# Redesigning a nanobody against the ferredoxin YfaE

The target was YfaE, a 2Fe-2S ferredoxin from Enterobacterales: MKAWLRRKNDSKKLEINYQGTTFIGNNQQILLEQLEMQGLRIPYSCRAGICGACRLTLESGEVSPLKASAIGKDGTVLACSCIPSSDVVLG

The starting nanobody was: QVQLVEYGGGSVQAGGYLRLSCVASGSDSSLIWTGWYRQAPGKERELVASILGDGGTDYADSVKGRFTISRDNAKNTVYLQMNSLKPEDTAVYYCAALAASRNYYLYWGQGTQVTVSS

This is the structural model for those sequences.
Amino acid sequence: MKAWLRRKNDSKKLEINYQGTTFIGNNQQILLEQLEMQGLRIPYSCRAGICGACRLTLESGEVSPLKASAIGKDGTVLACSCIPSSDVVLG
Amino acid sequence: QVQLVEYGGGSVQAGGYLRLSCVASGSDSSLIWTGWYRQAPGKERELVASILGDGGTDYADSVKGRFTISRDNAKNTVYLQMNSLKPEDTAVYYCAALAASRNYYLYWGQGTQVTVSS
């Protein structure tokens, strides 16, 4: 196993900015869960990425989607169906 | 704690096929989602295919009709059948699985190399 592959798959801390509020998150838990752990109220209905209620604008950064529709062509992501993979800025 | 190990990577000529296996082990509770990602050098990691605990599947457009994800619950194994392979499929393939018991925690495997020569 190559060292750089381990670093990409290892748990790491990263910065999450949501509408101007920044906190330390991680690359291991669903984005919606991390926002809710900070007391932020994000709409959701199904938590499975079906209804689209958890859609947020991804202003910068990358996420690992859990389904193809979790990343919108319009620069949005479904918070309930993706995991941050870098520092992210969300609108 | 869940450990995921990928098997079945290797080198193959274009038009060929490979079958990847993702074997899950550990004491964590049920996995509600398992997926395959891939990452080519210089590119971002992308979701290839996924399967829900209830059997629902999802595929990236680039692999629809060529790749099939499936699960064998008795063996705690998820498979990715890759047919009609193209050089563009060359990447490290990673298995990942989501555990609801740890507040939707995502576990990752270590990756397996797939190389498709023209």

In the starting model, the nanobody's CDR3 lay against the target's Gln28, Gln29, Ile30 and Glu33. CDR1, CDR2 and the framework met the target's stretch from Ser64 to Ala68. Numbering is sequential along each chain, rather than following an antibody scheme.

Structures and outcomes alike were predicted by computer, not measured. Each step made replacements in the incumbent, the best nanobody so far, and was ranked against it.

## Step 1: Ser30 to Thr, Trp33 to Ile

This CDR1 pair ranked higher and became the incumbent. Trp33 had rested against the target's Leu66 and hydrogen-bonded to its backbone. Isoleucine kept only the nonpolar contact, while position 30 had no lasting contact either way. The pose shifted, bringing the binder's Ile32 against the target's Ala48 and letting the binder's Asp58 bond to the backbone of target Ser69. A smaller side chain may have allowed this reseating, though neither replacement was tested alone.

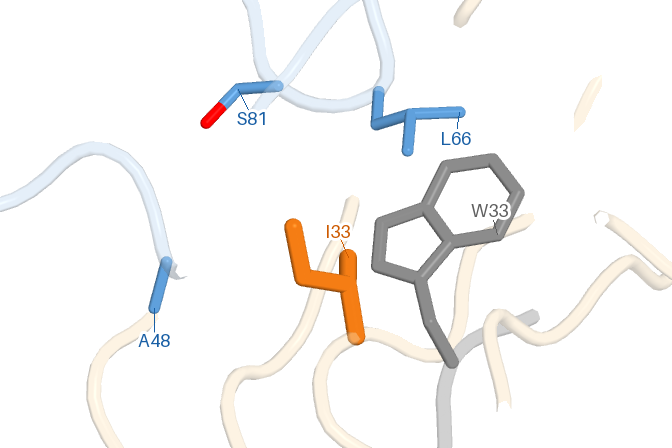
Trp33 to Ile near the target's Ala48, Leu66 and Ser81, with the old side chain gray, the new one orange and target residues blue. In every panel, a dashed line is a polar contact in that particular model; the text goes by what most predictions agree on, which may be fewer bonds.

## Step 2: Leu31 to Ile, Tyr104 to Arg

The variant ranked far lower, and the model could not place it reliably. Leu31 in CDR1 had made no regular contact. Tyr104 in CDR3 had lain against the target's Ile30, Glu33 and Arg47, with a backbone hydrogen bond to Ile30. Losing that ring may have mattered in this setting.

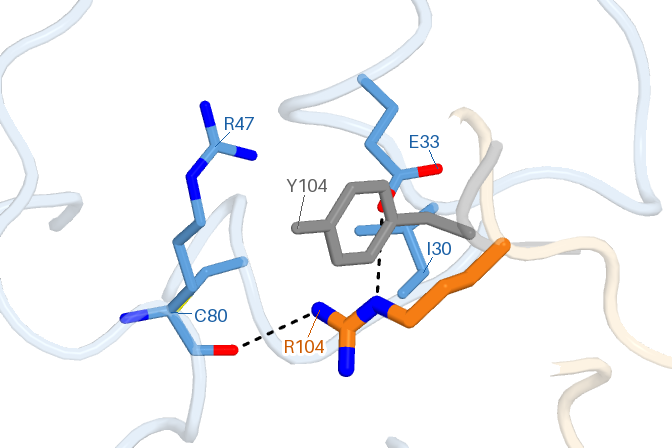
Tyr104 to Arg beside the target's Ile30, Glu33 and Arg47.

## Step 3: Leu52 to Phe, Tyr104 to Met

These replacements ranked far lower, leaving the binding mode uncertain. Leu52 in CDR2 had touched the target's Ile50. Phenylalanine added bulk there, while methionine traded the ring at 104 for a flexible chain. Either could have disturbed the fit.

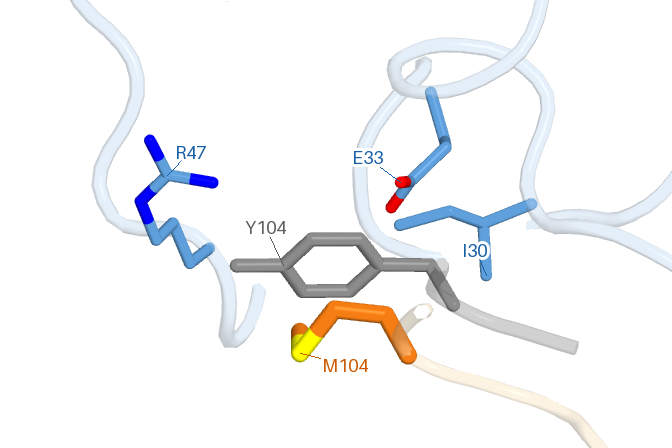
Tyr104 to Met near the target's Ile30, Glu33 and Arg47.

## Step 4: Asn103 to Tyr, Tyr104 to Glu

The ranking fell far lower, with no dependable pose. In CDR3, the backbone of Asn103 had bonded to the target's Gln29. Glutamate at 104 put a negative charge where tyrosine had met the target's Glu33, so repulsion was a plausible contributor.

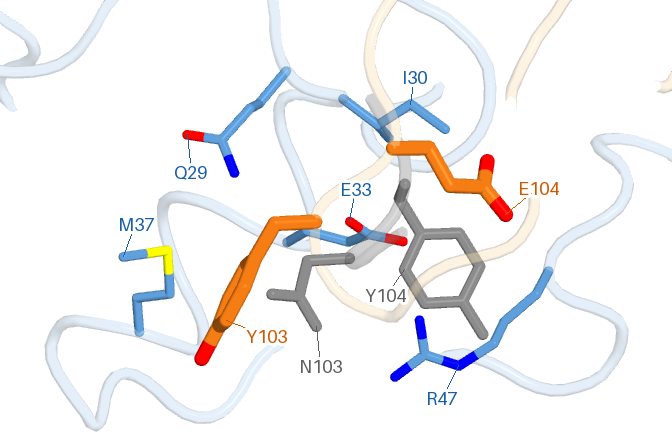
Asn103 to Tyr and Tyr104 to Glu, with the target's Gln29, Ile30, Glu33 and Arg47.

## Step 5: Ile33 to Gln, Tyr105 to Lys

This design ranked far lower and found no clear docking position. Ile33 had covered the target's Leu66. Tyr105 in CDR3 had leaned on the target's Gln28 and Gln29, hydrogen-bonding to the latter. Flexible polar side chains may have been poor substitutes on those surfaces.

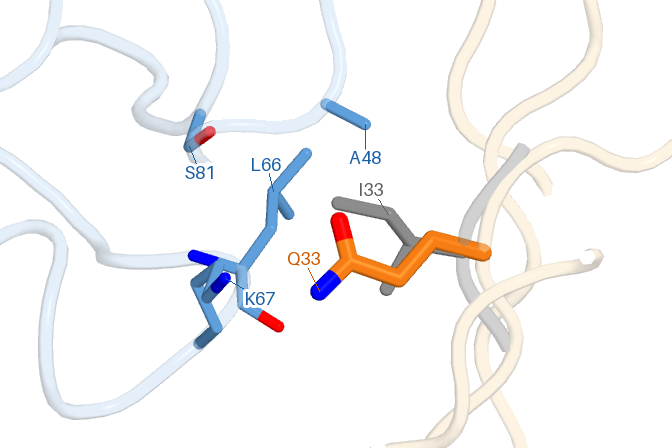
Ile33 to Gln near the target's Ala48, Leu66 and Lys67.

## Step 6: Leu52 to Asp, Tyr105 to Leu

The pair ranked far lower, without a trustworthy complex. Aspartate brought charge to a position that had touched the target's nonpolar Ile50. Leucine lacked the hydroxyl that tyrosine could offer the target's Gln29. The two effects could not be separated.

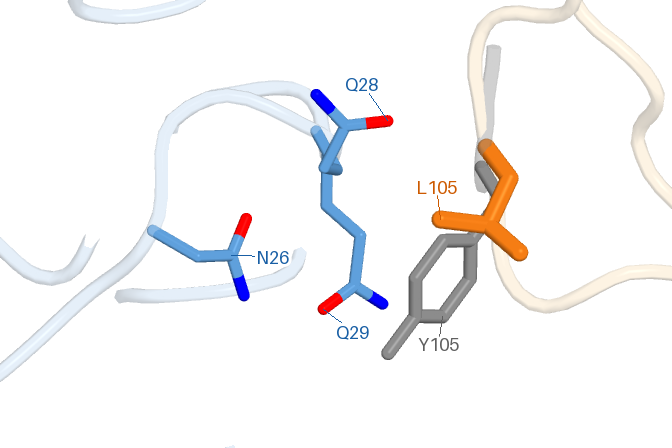
Tyr105 to Leu beside the target's Asn26, Gln28 and Gln29.

## Step 7: Ile33 to Trp, Leu52 to Ile

The result ranked lower. Tryptophan regained its hydrogen bond to the backbone of the target's Leu66, but Ile52 lost hold of the target's Ile50. The pose shifted, and the contacts with target Ala48 and Ser69 gained in step 1 disappeared. The restored bond apparently did not make up for the losses.

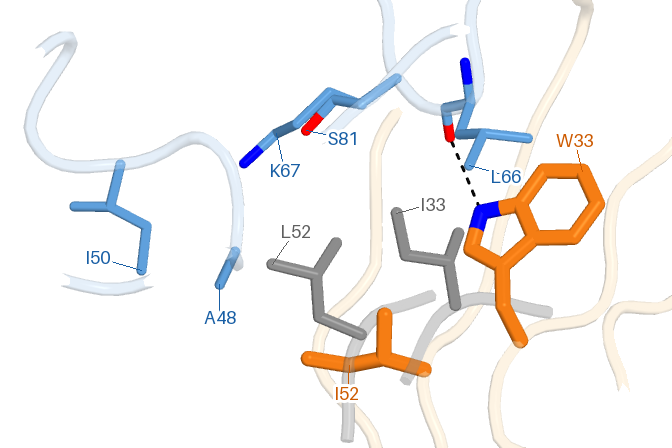
Ile33 to Trp and Leu52 to Ile, with the target's Ala48, Ile50 and Leu66.

## Step 8: Ile32 to Leu, Tyr104 to Arg, Tyr105 to Leu

Together these ranked higher, and all were carried forward. Arg104 exchanged tyrosine's broad contact for a salt bridge with the target's Glu33. Leu105 still lay against the target's Gln29, though without a hydrogen bond, and the binder's Leu106 drew closer to target Gln28. In CDR1, Leu32 gave up the contact with target Ala48.

Arg104 and Leu105 had each appeared in a pair that ranked far lower. Their value therefore seemed to depend on the accompanying replacements.

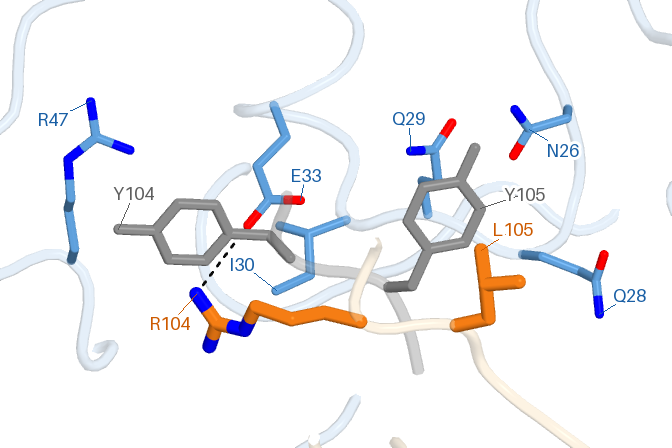
Tyr104 to Arg and Tyr105 to Leu, facing the target's Gln28, Gln29, Ile30 and Glu33.

## Step 9: Ile33 to Lys, Leu105 to Ile

This combination ranked far lower, and its placement was uncertain. Lysine put a positive charge where isoleucine had met the target's Leu66, near target Lys67. Ile105 changed the branching of the side chain that had rested on the target's Gln29. Charge, shape or both may have been responsible.

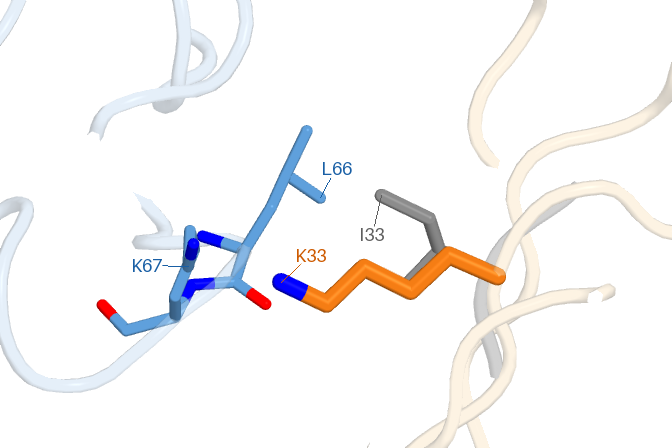
Ile33 to Lys near the target's Leu66 and Lys67.

## Step 10: Leu98 to Gln, Leu105 to Phe

Changing these CDR3 leucines sent the ranking far lower, with no reliable arrangement of the chains. Leu98 had made a nonpolar contact with the target's Ile30, which glutamine would be expected to serve less well. Phenylalanine added bulk beside the target's Gln29.

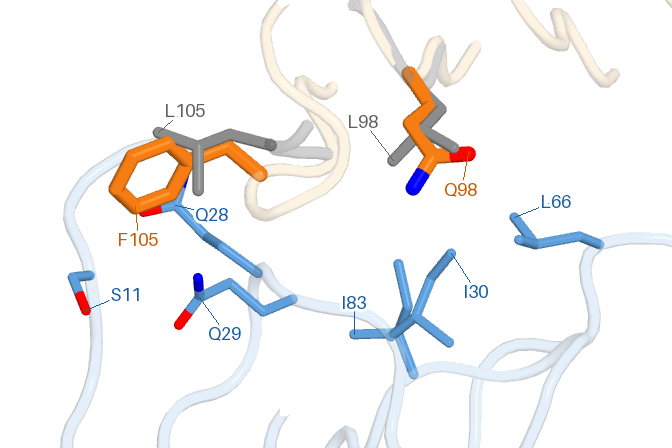
Leu98 to Gln and Leu105 to Phe, with the target's Gln28, Gln29, Ile30 and Leu66.

## Step 11: Ser50 to Gly, Leu106 to Asn

The variant ranked far lower and could not be docked with confidence. Glycine removed the CDR2 hydroxyl that had bonded to the backbone of the target's Leu66. Leu106 in CDR3 had bonded through its backbone to target Gln28 and nestled against target Ile83. Asparagine could in principle keep the backbone bonding, but offered less hydrophobic surface.

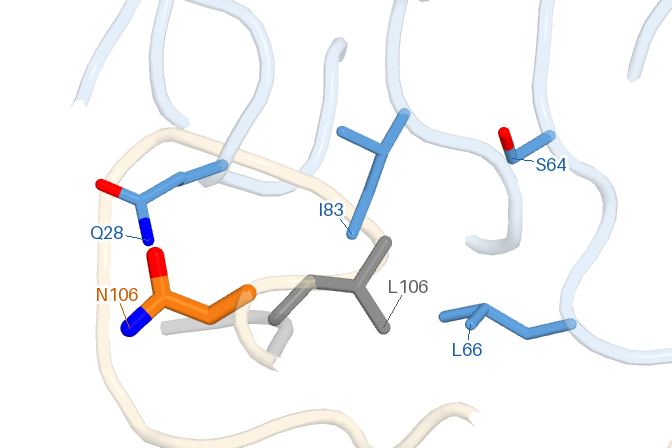
Leu106 to Asn among the target's Gln28, Ser64, Leu66 and Ile83.

## Step 12: Leu31 to Ile, Gly53 to Ser

This pair ranked higher and took over as the incumbent. Neither position, in CDR1 and CDR2 respectively, touched the target consistently before or after. In the framework, Tyr37 settled against the target's Pro65, and Trp108 swapped target Lys8 for Ser64. Any benefit was presumably indirect.

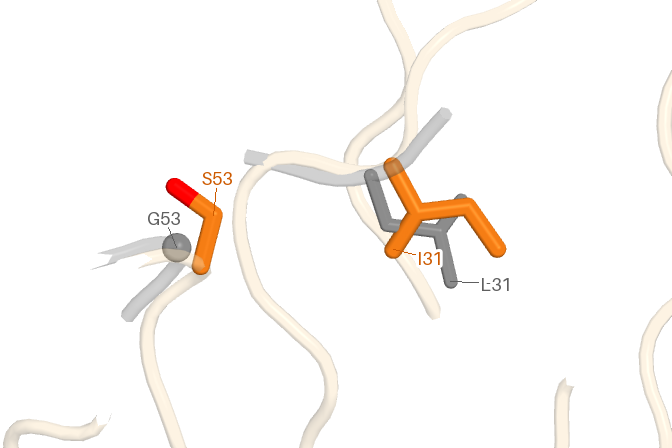
Leu31 to Ile and Gly53 to Ser, with no target residue close enough to draw.

## Step 13: Asp58 to Gly, Tyr107 to Leu

The design ranked far lower, and no convincing pose emerged. Asp58 in CDR2 had lain against the target's Ala68 and hydrogen-bonded to its backbone, whereas Tyr107 in CDR3 had only grazed target Gln28. Losing the aspartate seemed the likelier cause, although it was not isolated.

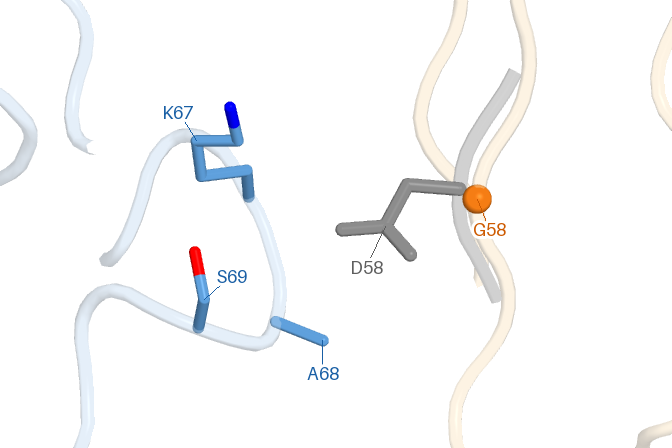
Asp58 to Gly near the target's Lys67, Ala68 and Ser69.

## Step 14: Ser29 to Phe, Thr57 to Pro

A higher ranking made this the new incumbent. Neither CDR1 position 29 nor CDR2 position 57 had a persistent target contact in either form. Proline might have stiffened the backbone next to the binder's Asp58, but the contacts did not explain the gain.

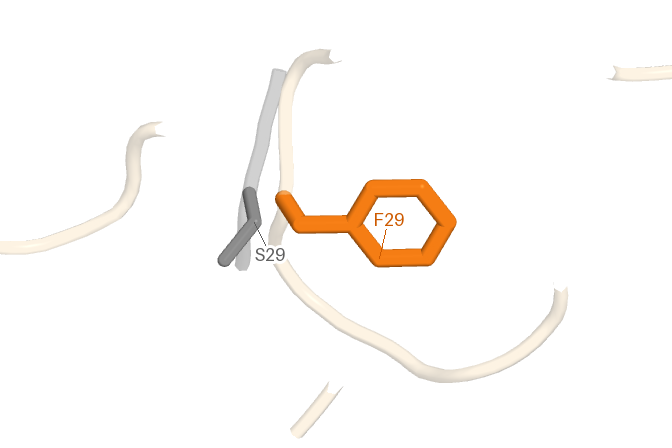
Ser29 to Phe, with no target residue near enough to show.

## Step 15: Asp58 to Leu, Asn103 to His

These replacements ranked far lower, leaving the complex unresolved. Asn103 had by then only brushed the target's Gln29. Leucine, although close to aspartate in size, had no side-chain acceptor for the backbone of target Ala68. As in step 13, that bond may have been the important loss.

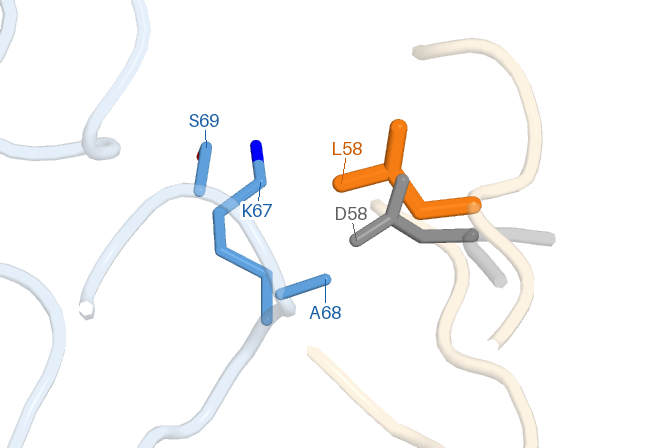
Asp58 to Leu beside the target's Lys67, Ala68 and Ser69.

## Step 16: Arg104 to Tyr, Leu106 to Ile

The pair ranked far lower, and the model was unsure where it sat. Returning to tyrosine removed the charge that had paired with the target's Glu33. Isoleucine branches nearer the backbone than leucine, and may have upset the fit against target Gln28 and Ile83.

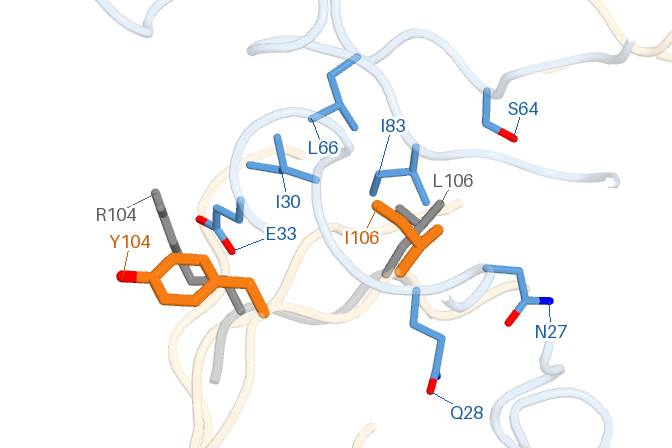
Arg104 to Tyr and Leu106 to Ile, with the target's Gln28, Ile30, Glu33 and Ile83.

## Step 17: Arg104 to Phe, Leu105 to His

This variant ranked lower. The pose shifted, and Phe104 lay against the target's Arg47, leaving no salt bridge to target Glu33. His105 hydrogen-bonded to Glu33 and target Gln29, but lost leucine's contact with target Gln28. The new bonds seemingly did not compensate.

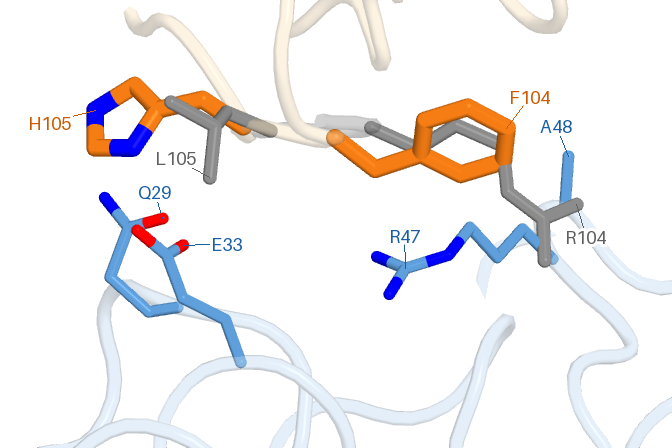
Arg104 to Phe and Leu105 to His, near the target's Gln29, Glu33 and Arg47.

## Step 18: Ser50 to Gly, Tyr107 to Arg

The ranking came out far lower, with no credible placement. Ser50's bond to the backbone of the target's Leu66 was again removed, and arginine replaced a ring that had come to rest on target Asn9. Both Gly50 variants fared poorly, which suggested a role for the hydroxyl without proving one.

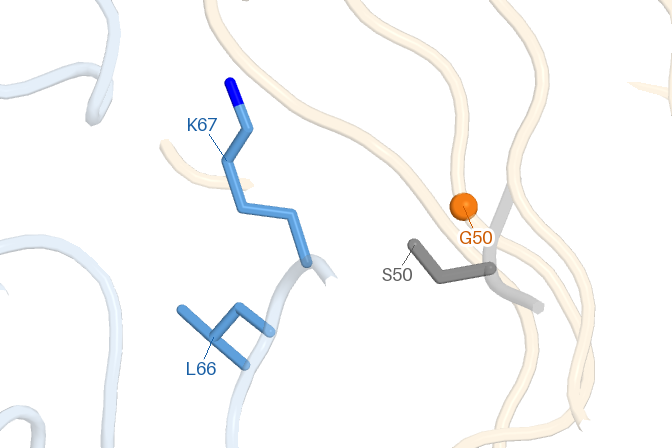
Ser50 to Gly beside the target's Leu66 and Lys67.

## Step 19: Arg104 to Asn, Leu105 to Tyr

These replacements ranked lower. In a shifted pose, the short, neutral Asn104 only skimmed the target's Gln29, Ile30 and Glu33. Tyr105 lay against Gln29 and Glu33 but no longer against target Gln28, and the binder's Leu106 lost a backbone bond to Gln28. The missing salt bridge probably contributed.

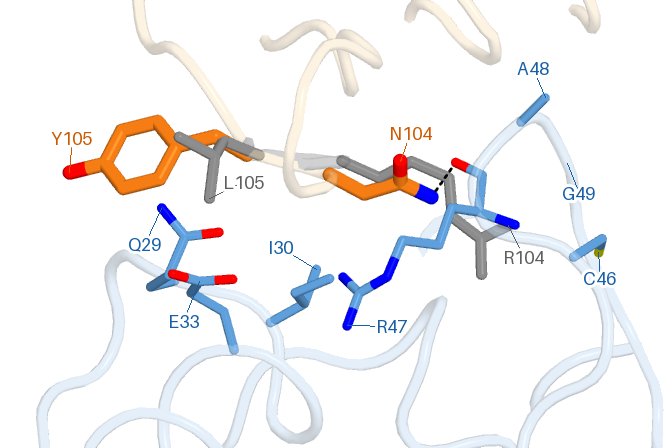
Arg104 to Asn and Leu105 to Tyr, with the target's Gln29, Ile30, Glu33 and Arg47.

## The final design

The best design overall came from step 14 and carried the replacements of steps 1, 8, 12 and 14. It ranked far higher than the start, with a confidently predicted interface.

Its sequence was: QVQLVEYGGGSVQAGGYLRLSCVASGSDFTILITGWYRQAPGKERELVASILSDGGPDYADSVKGRFTISRDNAKNTVYLQMNSLKPEDTAVYYCAALAASRNRLLYWGQGTQVTVSS

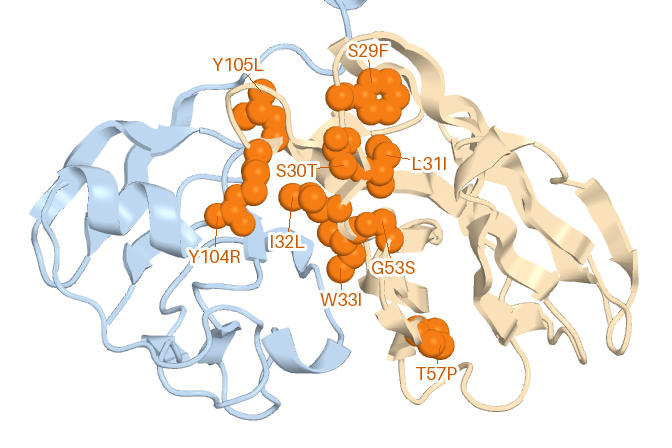
The final complex, with the target pale blue, the binder pale orange and side chains that differ from the start as orange spheres.

## What this target wants from a binder

In CDR3, the predictions favored Arg104 for a salt bridge with the target's Glu33, together with Leu105 against target Gln28 and Gln29. They also favored keeping Leu106, which bonded through its backbone to Gln28 and covered target Ile83.

Along the target's Ser64 to Ala68 stretch, they favored a compact hydrophobic Ile33 over Leu66. Small hydrogen-bonding side chains served the target's backbone there: Ser50 at Leu66 and Asp58 at Ala68. The framework's Tyr37, Leu47 and Trp108 completed that face.

Designs ranked lower with glutamine or lysine at binder position 33, with Ser50 or Asp58 removed, or with replacements at Leu52, Leu98, Leu106 or Tyr107. Once Arg104 and Leu105 were in place, every variant altering either also ranked lower. Because replacements always came in groups, these predicted preferences applied to combinations more securely than to any single residue.